# Tuning an antibody against a glycine N-acyltransferase-like protein

The starting design is an antibody Fv, with a heavy chain (HC) and a light chain (LC), set against a glycine N-acyltransferase-like protein from Boreoeutheria. All structures and binding effects here are computed, not measured.

Target: MLVLNCSTKLLILEKMLKSCFPESLKVYGAVMNINRGNPFQKEVVLDSWPDFKAVITRRQREAETDNLDHYTNAYAVFYKDVRAYRQLLEECDVFNWNQVFQIQGLQSELYDVSKAVANSKQLNVKLTSFKAVHLSPVSTLPDTSFASIGLLKSLHAEFLPCRFHRLILTPATFFGLPHL

Starting design: VH: EVKLHQSGAELVNPGASVKISCKAPGYKNGNYILEWVKQRPGHGLEWIGEIYPVISDTNYNEKFKDKATFTADTSSNTAYMQLSSLTSDDSAVYYCAKSSFSYWGQGTTVTVSS VL: DIELTQSPSSMYASLGERVTITCKASQDVYSILNWFQQKPGKSPKTLIYHADNLLDGVPSRFSGSGSGQDYSLIISSLEFEDMGIYYCLQFEYFPRTFGGGTKLELK

Co-folded model of the target and the binder:
């Protein structure tokens, strides 16, 4: 995995993601927020650079302070090759599997691949899919804010040729918050 | 076990303000969502709003927009709710909740005297 | 605002009985619904998280089910300490809303 945190490279990534609309829209919105003050304390993770085949946005480790808050524990996913996404899922320390969280994306294979890996790690997965949903033009709430998630049906919505997928992942052995 | 500790009971005069605290030791940098809830006999439970301290983002129930104000001190992991212009309708038990409403504070009783 | 309608509003049940409490939402809340118990003079205690996930430390006789608009809390075998008021709560939509409660009393 690679963590991309250079502002110039993030601008290049924004342009590359634009060429992959609509499937890349969730990652695109998160990357824009990361590169513009990073108010949600997130970071970009790729399989390779500049020729990436999978990209995710995730919370920075120090920001993961609430194991039960699926709104704030959110990953946005885009891939050009689902096998590269599967490798990121399986790679150590890319995803934090010891919490309640969500995975979001616009691609049809997202659920099956994510569920297969999650089940092998003893997590349950609940899928919600929406027709004709596009969240968040550039000037609105961040893609990963709890307000954006809670307003999926009330924001600027455009009909898309793809579905928005929200996977909520819950460890099969449910935990309280970590002792701090 | 998660402990949310709220400030003690308040007896206040009409027209005054009160500030209720909610502390969750061990949580730093304000990177959590805290919920505020009102409970009165005969009126059930009402969501007042929530705060996400790290970005100072708040969402208020429209019914409480002019009544409640949320703040937080991220260095002490303490969130505050101020209730203003108190009336008898504000007499209630107030709860904070965290972790997607999985953990609740012990409650703070506010009594507005006549 | 999402209206949550609980049924029944109150009930009597015997020790060892299977109890089912329902919560109907005015629109799909996508399983973003919790169940909690409140005893007189006590703070709420969450039992079920996201429709069907049992919170750590909650007895296994409690379970949740449902999706869409229709959710249920089930107590497989009622015990004395289960008396109190049970609430559902949705937090998919703003404002967050609560059911009216179900008072469970021992017969």
């Amino acid at each position: 995995m690679l963590v991309l945190n250079c502002s110039t490279k993030l601008l290049i990534l924004e342009k590359m993601l634009k060429s992959c609309f609509p499937e890349s829209l969730k990652v695109y919105g998160a990357v824009m927020n990361i590169n513009r003050g990073n108010p949600f304390q997130k970071e970009v993770v790729l399989d390779s650079w500049p020729d990436f085949k999978a990209v995710i946005t995730r919370r920075q480790r120090e920001a993961e302070t609430d194991n039960l808050d699926h709104y704030t524990n959110a990953y946005a996913v885009f891939y050009k090759d689902v096998r590269a996404y599967r490798q990121l899922l399986e790679e150590c320390d890319v995803f934090n599997w010891n919490q309640v969280f969500q995975i979001q994306g616009l691609q049809s294979e997202l659920y099956d691949v994510s569920k297969a890996v999650a089940n092998s790690k003893q997590l349950n997965v609940k899928l919600t899919s929406f027709k004709a949903v596009h969240l968040s033009p550039v000037s609105t709430l961040p893609d990963t804010s709890f307000a954006s998630i809670g307003l999926l049906k009330s924001l600027h919505a455009e009909f898309l040729p793809c579905r928005f997928h929200r996977l909520i992942l819950t460890p099969a052995t449910f935990f309280g918050l970590p002792h701090l | 076990e998660v402990k949310l500790h709220q400030s003690g009971a308040e007896l206040v005069n009409p027209g005054a303000s009160v500030k209720i605290s909610c502390k969750a030791p061990g949580y730093k940098n304000g990177n959590y969502i805290l919920e505020w809830v009102k409970q009165r006999p005969g009126h059930g439970l009402e969501w007042i709003g929530e705060i996400y301290p790290v970005i100072s983002d708040t969402n208020y129930n429209e019914k409480f927009k002019d009544k409640a104000t949320f703040t937080a001190d991220t260095s002490s992991n303490t969130a505050y709710m101020q209730l203003s212009s108190l009336t008898s309708d504000d007499s209630a038990v107030y709860y904070c909740a965290k972790s997607s409403f999985s953990y609740w504070g012990q409650g703070t009783t506010v009594t507005v005297s006549s | 605002d999402i209206e949550l309608t609980q049924s029944p509003s109150s009930m009597y049940a015997s020790l060892g009985e299977r109890v089912t409490i329902t919560c109907k939402a005015s629109q799909d809340v996508y399983s973003i619904l919790n169940w909690f118990q409140q005893k007189p003079g006590k703070s709420p205690k969450t039992l079920i998280y996201h429709a069907d996930n049992l919170l750590d430390g909650v007895p296994s006789r409690f379970s949740g089910s449902g999706s869409g608009q229709d959710y249920s809390l089930i107590i497989s075998s009622l015990e004395f300490e289960d008396m109190g008021i049970y609430y559902c709560l949705q937090f998919e939509y703003f404002p967050r809303t609560f059911g009216g409660g179900t008072k469970l009393e021992l017969k």

Numbering is sequential along each chain, and residues without an HC or LC label are the target's. CDR-H1 and CDR-H3 meet the stretch from Ala63 to Thr72, while CDR-H2 covers Pro39 and Phe40. The LC flanks His70 and reaches the strands bearing Lys126, Phe130 and Arg166. Each variant is compared with the parent, the best design so far.

## 1. CDR-H2

Could HC Y52V give the binder a tighter hold?

Prediction: No, a far looser hold. HC Tyr52 packs against Phe40, Thr72 and Phe146 and hydrogen-bonds to Arg59. Valine has neither the reach nor the hydroxyl, which may explain why the variant cannot be placed reliably.

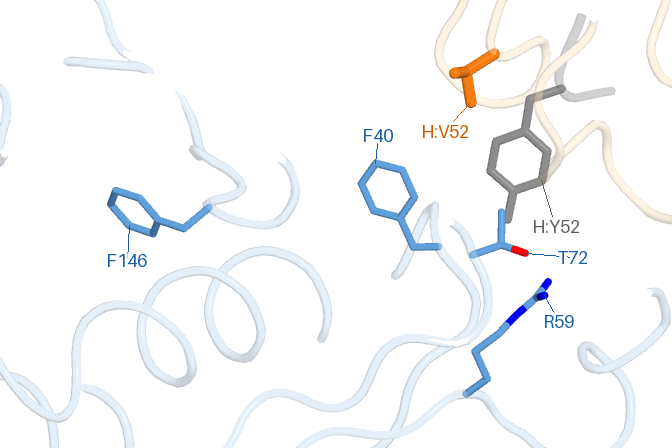
HC Y52V with Phe40, Arg59, Thr72 and Phe146, showing the old side chain in gray, the new in orange and the target's residues in blue. Throughout, dashed lines are the polar contacts of just the one model drawn; only those that persist from model to model count as bonds in the text.

## 2. CDR-L3

Does LC F91L help or harm binding?

Prediction: It harms it greatly. LC Phe91 rests against His70, and with leucine no dependable pose emerges. The flat ring may provide support that this parent needs.

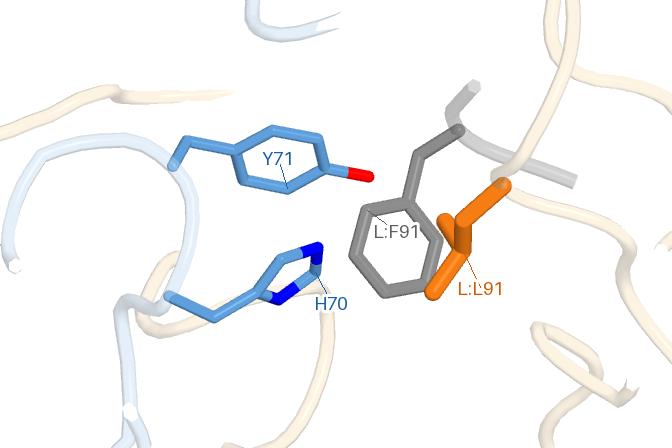
LC F91L with His70 and Tyr71.

## 3. CDR-H3 and CDR-L1

Can HC S102A + LC Y30D be regarded as beneficial?

Prediction: No, it is strongly detrimental. HC Ser102 only grazes Leu68, whereas LC Tyr30 lies against Thr128 and Phe130. A short, charged aspartate plausibly suits that surface poorly, but the variant's pose is uncertain and either substitution could be responsible.

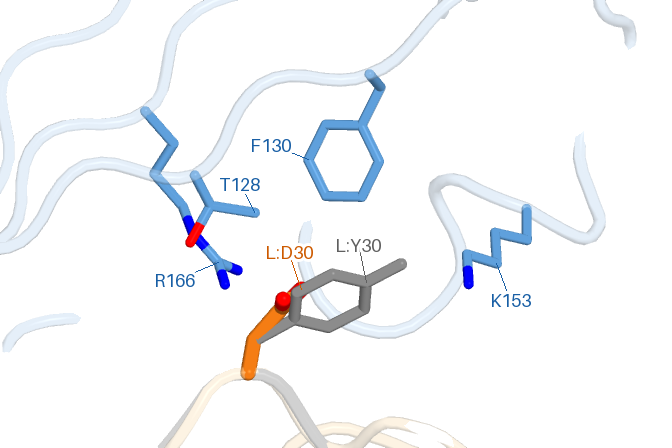
LC Y30D laid onto the parent's pose, with Thr128, Phe130 and Arg166.

## 4. CDR-H3 and CDR-L3

Is HC S100Y + LC Y93R better, worse or a tie?

Prediction: Far worse. HC Ser100 hydrogen-bonds to the Leu68 backbone, while LC Tyr93 has no lasting target contact. Tyrosine may crowd the serine's site, though without a trustworthy pose the cause stays open.

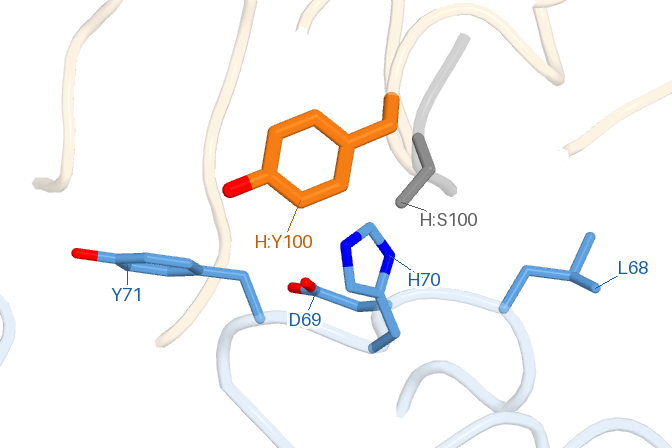
HC S100Y with Leu68, Asp69, His70 and Tyr71.

## 5. CDR-H1

Say we engineer in HC N31M: gain, loss or no real change?

Prediction: Gain. HC Asn31 hydrogen-bonds to Gln41, Arg59 and the Ala63 backbone. Methionine gives up those bonds, packs against Gln41 and Ala63, and keeps the backbone bond to Thr65. Flexible, nonpolar packing seems to outweigh the polar links here. This variant becomes the parent.

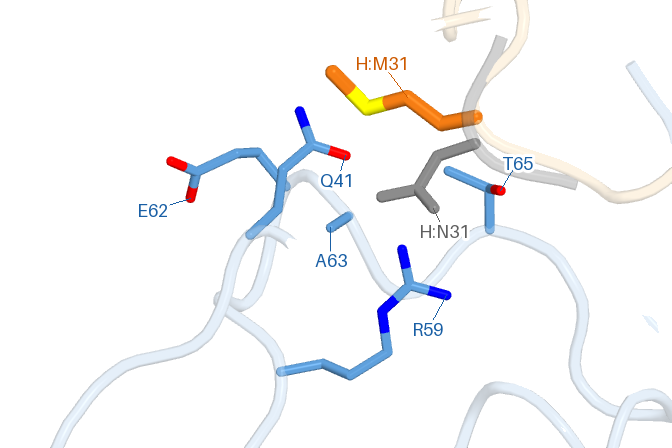
HC N31M with Gln41, Arg59, Ala63 and Thr65.

## 6. CDR-H2 and CDR-L1

True or false: HC V54I + LC Y30G would boost affinity?

Prediction: False; affinity falls sharply. HC Val54 packs against Gln41, which isoleucine merely brushes. Glycine removes the LC Tyr30 ring from Thr128 and Phe130, leaving faint contact with Thr128 and Arg166. Both losses may contribute.

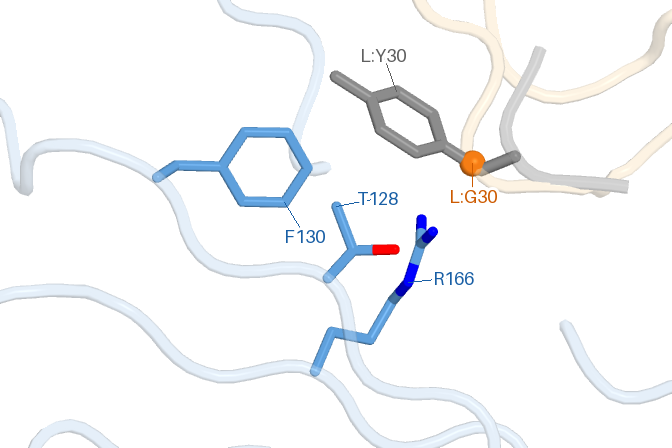
LC Y30G with Thr128, Phe130 and Arg166.

## 7. CDR-H2 and CDR-L1

Could HC Y52V + LC I32L tighten the hold?

Prediction: No, it becomes far looser. In the parent, HC Tyr52 bonds to Arg59 and LC Ile32 packs against His70 and Ile168. The variant has no convincing pose, as with HC Y52V alone, so the leucine's role is unclear.

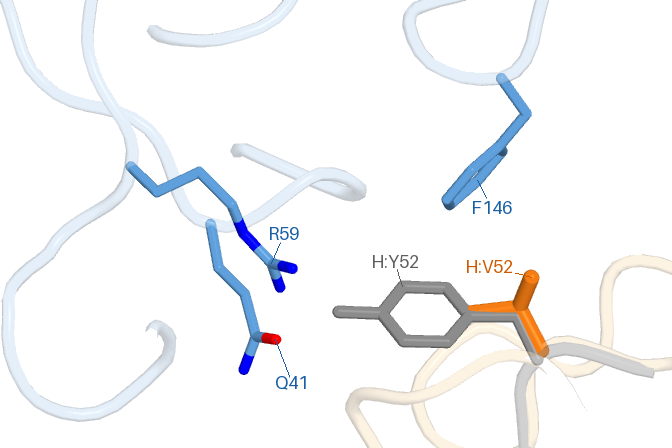
HC Y52V laid onto the parent's pose, with Gln41, Arg59 and Phe146.

## 8. CDR-H1 and CDR-L1

Does HC Y32L + LC Y30R help or harm?

Prediction: It harms binding badly. HC Leu32 packs against Asp66, which the tyrosine hardly reached. LC Arg30 keeps Thr128 but loses Phe130, suggesting that a long charged chain replaces the ring poorly. Packing also disappears between HC Tyr27 and Leu180, and between HC Met31 and Ala63.

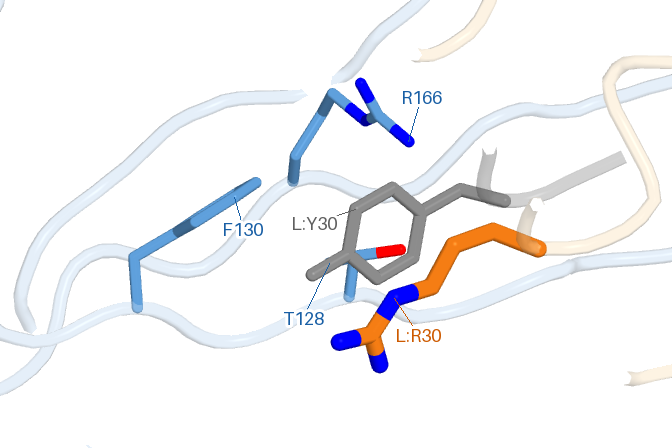
LC Y30R with Thr128, Phe130 and Arg166.

## 9. CDR-H1

Can HC K28N be counted as beneficial?

Prediction: Yes, it is beneficial. HC Lys28 has no persistent contact, whereas asparagine settles against Thr65, although HC Tyr27 leaves Leu180. A short, neutral side chain may fit this polar loop more readily than a mobile lysine. This variant is the new parent.

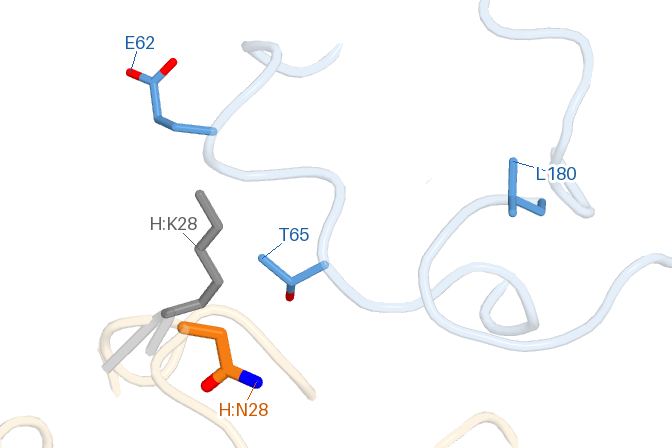
HC K28N with Glu62, Thr65 and Leu180.

## 10. CDR-L1

Which tag fits LC I32L: better, worse or tie?

Prediction: Much worse. Leucine still packs against His70 and Ile168, but HC Ser99 loses its backbone bond to Asp66, and HC Ser100 its bond to Leu68. HC Tyr52 gains packing with Thr72 while losing a hydrogen bond to Gln41. Moving a side-chain branch apparently disturbs contacts across the interface.

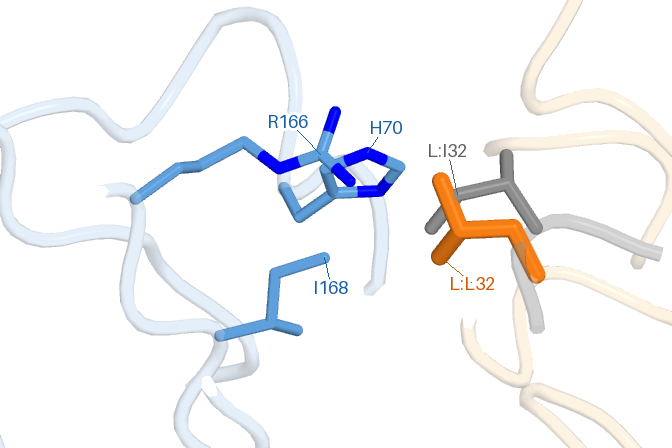
LC I32L with His70, Arg166 and Ile168.

## 11. CDR-H3

Say we introduce HC S102R: gain, loss or no real change?

Prediction: A large loss. HC Ser102 scarcely meets Leu68, and the arginine variant yields no credible pose. Bulk or charge might disrupt the loop, but the contacts do not explain the result.

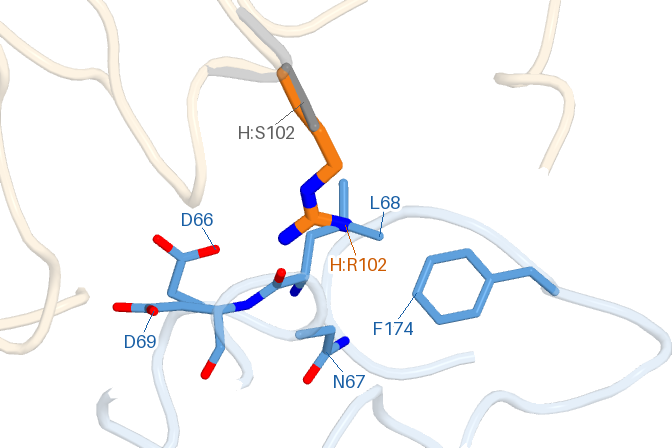
HC S102R laid onto the parent's pose, with Asp66, Leu68 and Asp69.

## 12. CDR-H2 and CDR-H3

True or false: HC D57Y + HC S99T would raise affinity?

Prediction: False; affinity drops steeply. HC Asp57 just skims Phe40, while HC Ser99 bonds to Asp66 through backbone and side chain and packs against Leu68. Threonine's extra methyl could crowd that arrangement, but the pose is unresolved and the tyrosine could equally be at fault.

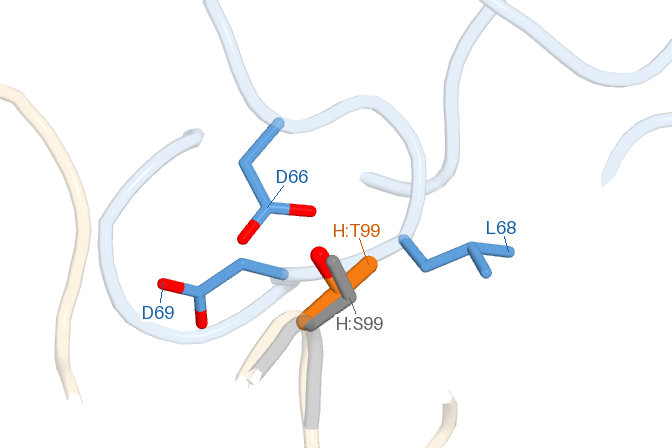
HC S99T laid onto the parent's pose, with Asp66, Leu68 and Asp69.

## 13. CDR-H1 and CDR-L3

Could HC I33F + LC F91L give a tighter hold?

Prediction: Yes, a tighter hold. HC Phe33 keeps the isoleucine's contacts with Tyr71 and Thr72, while LC Leu91 leaves His70. HC Met31 gains a backbone bond to Arg59, HC Tyr52 packs against Phe40, and LC Tyr49 against Phe175. HC Ser99 loses Leu68, and LC Ile32 loses His70.

LC F91L alone fares badly in the starting design, so its effect seems to depend on context. The new ring or the inherited substitutions may compensate. The pair is carried forward.

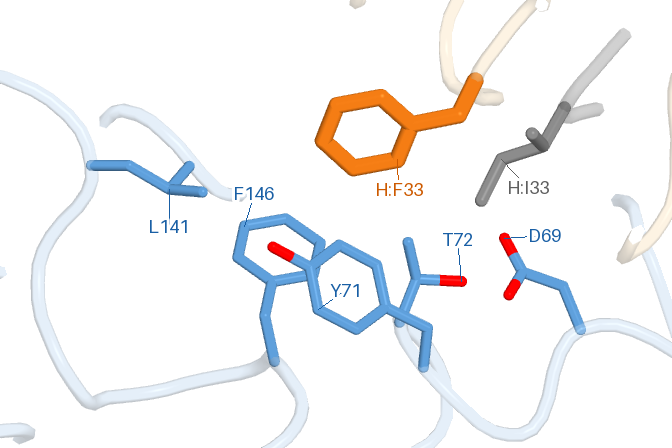
HC I33F with Tyr71, Thr72 and Phe146.

## 14. CDR-H1

Does HC M31D help or harm?

Prediction: It harms binding severely. HC Met31 packs against Gln41, Glu62 and Ala63, with backbone bonds to Arg59 and Thr65. Aspartate gives no reliable pose, perhaps because it shrinks that packing and brings negative charge near Glu62.

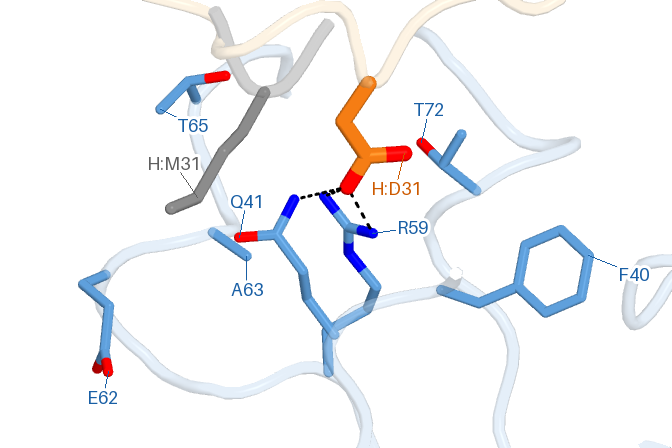
HC M31D with Gln41, Arg59, Glu62, Ala63 and Thr65.

## 15. CDR-H1 and CDR-L2

Can HC F33Y + LC D56I be considered beneficial?

Prediction: Yes, it is beneficial. HC Tyr33 keeps Tyr71 but drops Thr72. LC Ile56 packs against Phe174 and Phe175, which aspartate only brushed. HC Asp57 gains packing with Phe40, and HC Met31 loses its backbone bond to Arg59. A nonpolar side chain should suit the phenylalanines, though neither substitution is tested alone. Both enter the parent.

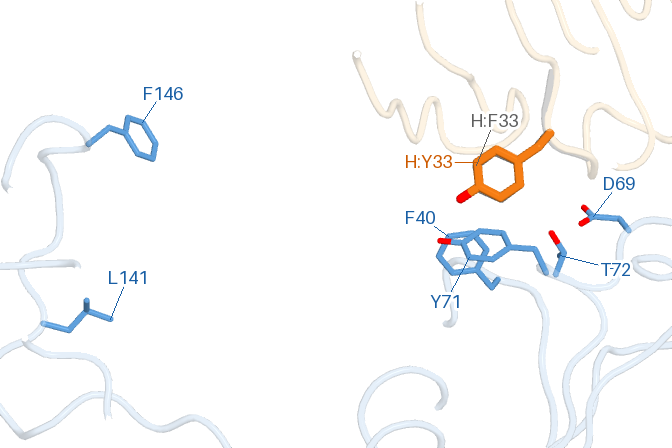
HC F33Y with Tyr71, Thr72 and Phe146.

## 16. CDR-L2

Is LC L54V better, worse or a tie?

Prediction: About a tie. Valine loses leucine's packing against Gly176 but keeps the backbone-to-backbone hydrogen bond, which probably matters more. The parent retains leucine.

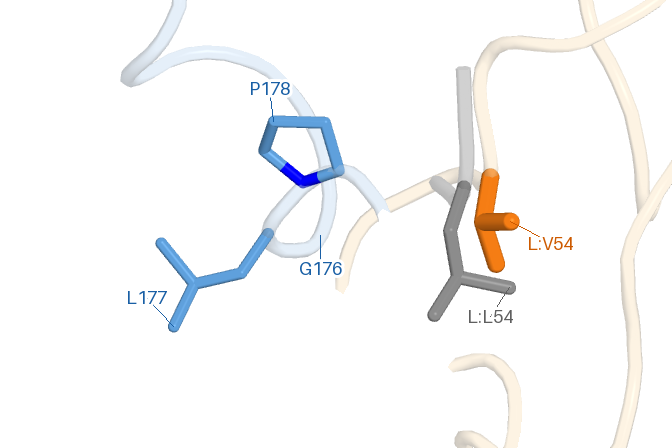
LC L54V with Gly176, Leu177 and Pro178.

## 17. CDR-H3 and CDR-L1

Say we build in HC S100P + LC Y30H: gain, loss or no real change?

Prediction: Loss. Proline trades serine's hydrogen bond to Leu68 for packing against Leu68 and Asp69. Histidine keeps Thr128 but misses Phe130. HC Ser99 and HC Met31 lose backbone bonds to Asp66 and Thr65, respectively, and HC Asp57 leaves Phe40. New bonds from HC Asn28 to Thr65 and HC Met31 to Arg59, plus LC Leu55 packing against Leu68, apparently fall short of compensating.

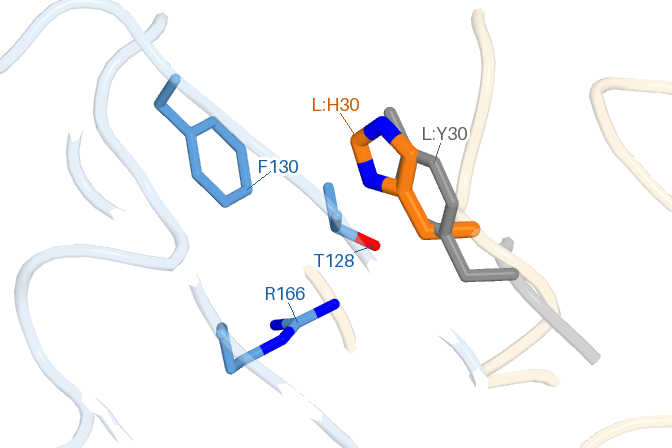
LC Y30H with Thr128, Phe130 and Arg166.

## What the predictions favor

The best design is variant 15, carrying HC K28N + N31M + I33Y and LC D56I + F91L. It has a confidently modelled interface and is predicted to bind far better than the start.

Final design: VH: EVKLHQSGAELVNPGASVKISCKAPGYNNGMYYLEWVKQRPGHGLEWIGEIYPVISDTNYNEKFKDKATFTADTSSNTAYMQLSSLTSDDSAVYYCAKSSFSYWGQGTTVTVSS VL: DIELTQSPSSMYASLGERVTITCKASQDVYSILNWFQQKPGKSPKTLIYHADNLLIGVPSRFSGSGSGQDYSLIISSLEFEDMGIYYCLQLEYFPRTFGGGTKLELK

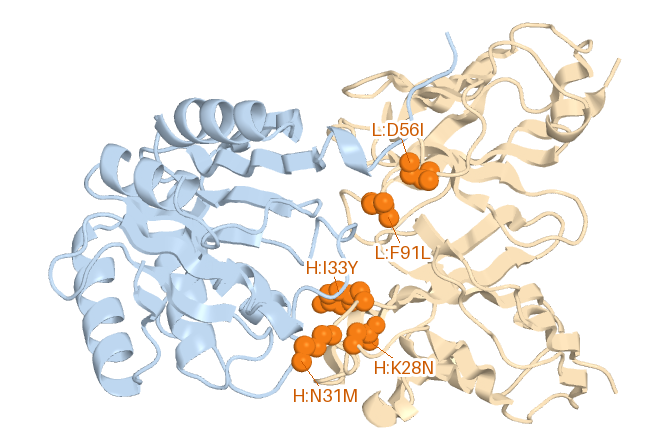
The final complex, with the target pale blue, the binder pale orange and side chains that differ from the start as orange spheres.

The predictions favor a polar center: HC Lys98 and HC Ser99 on Asp66, with HC Ser100 on the Leu68 backbone. Salt bridges join LC Asp52 to Lys126 and LC Glu92 to Arg166, though neither is tested.

Around that center, they favor tyrosine at HC 52 for Phe40 and Arg59, methionine at HC 31 for Gln41 and Ala63, and asparagine at HC 28 for Thr65. With less certainty, since these positions change only in pairs, they favor an aromatic at HC 33 for Tyr71, tyrosine at LC 30 for Phe130, and isoleucine at LC 56 for Phe174 and Phe175.

They argue against valine at HC 52, aspartate at HC 31, arginine at HC 102 and leucine at LC 32, and suggest leaving the CDR-H3 serines intact.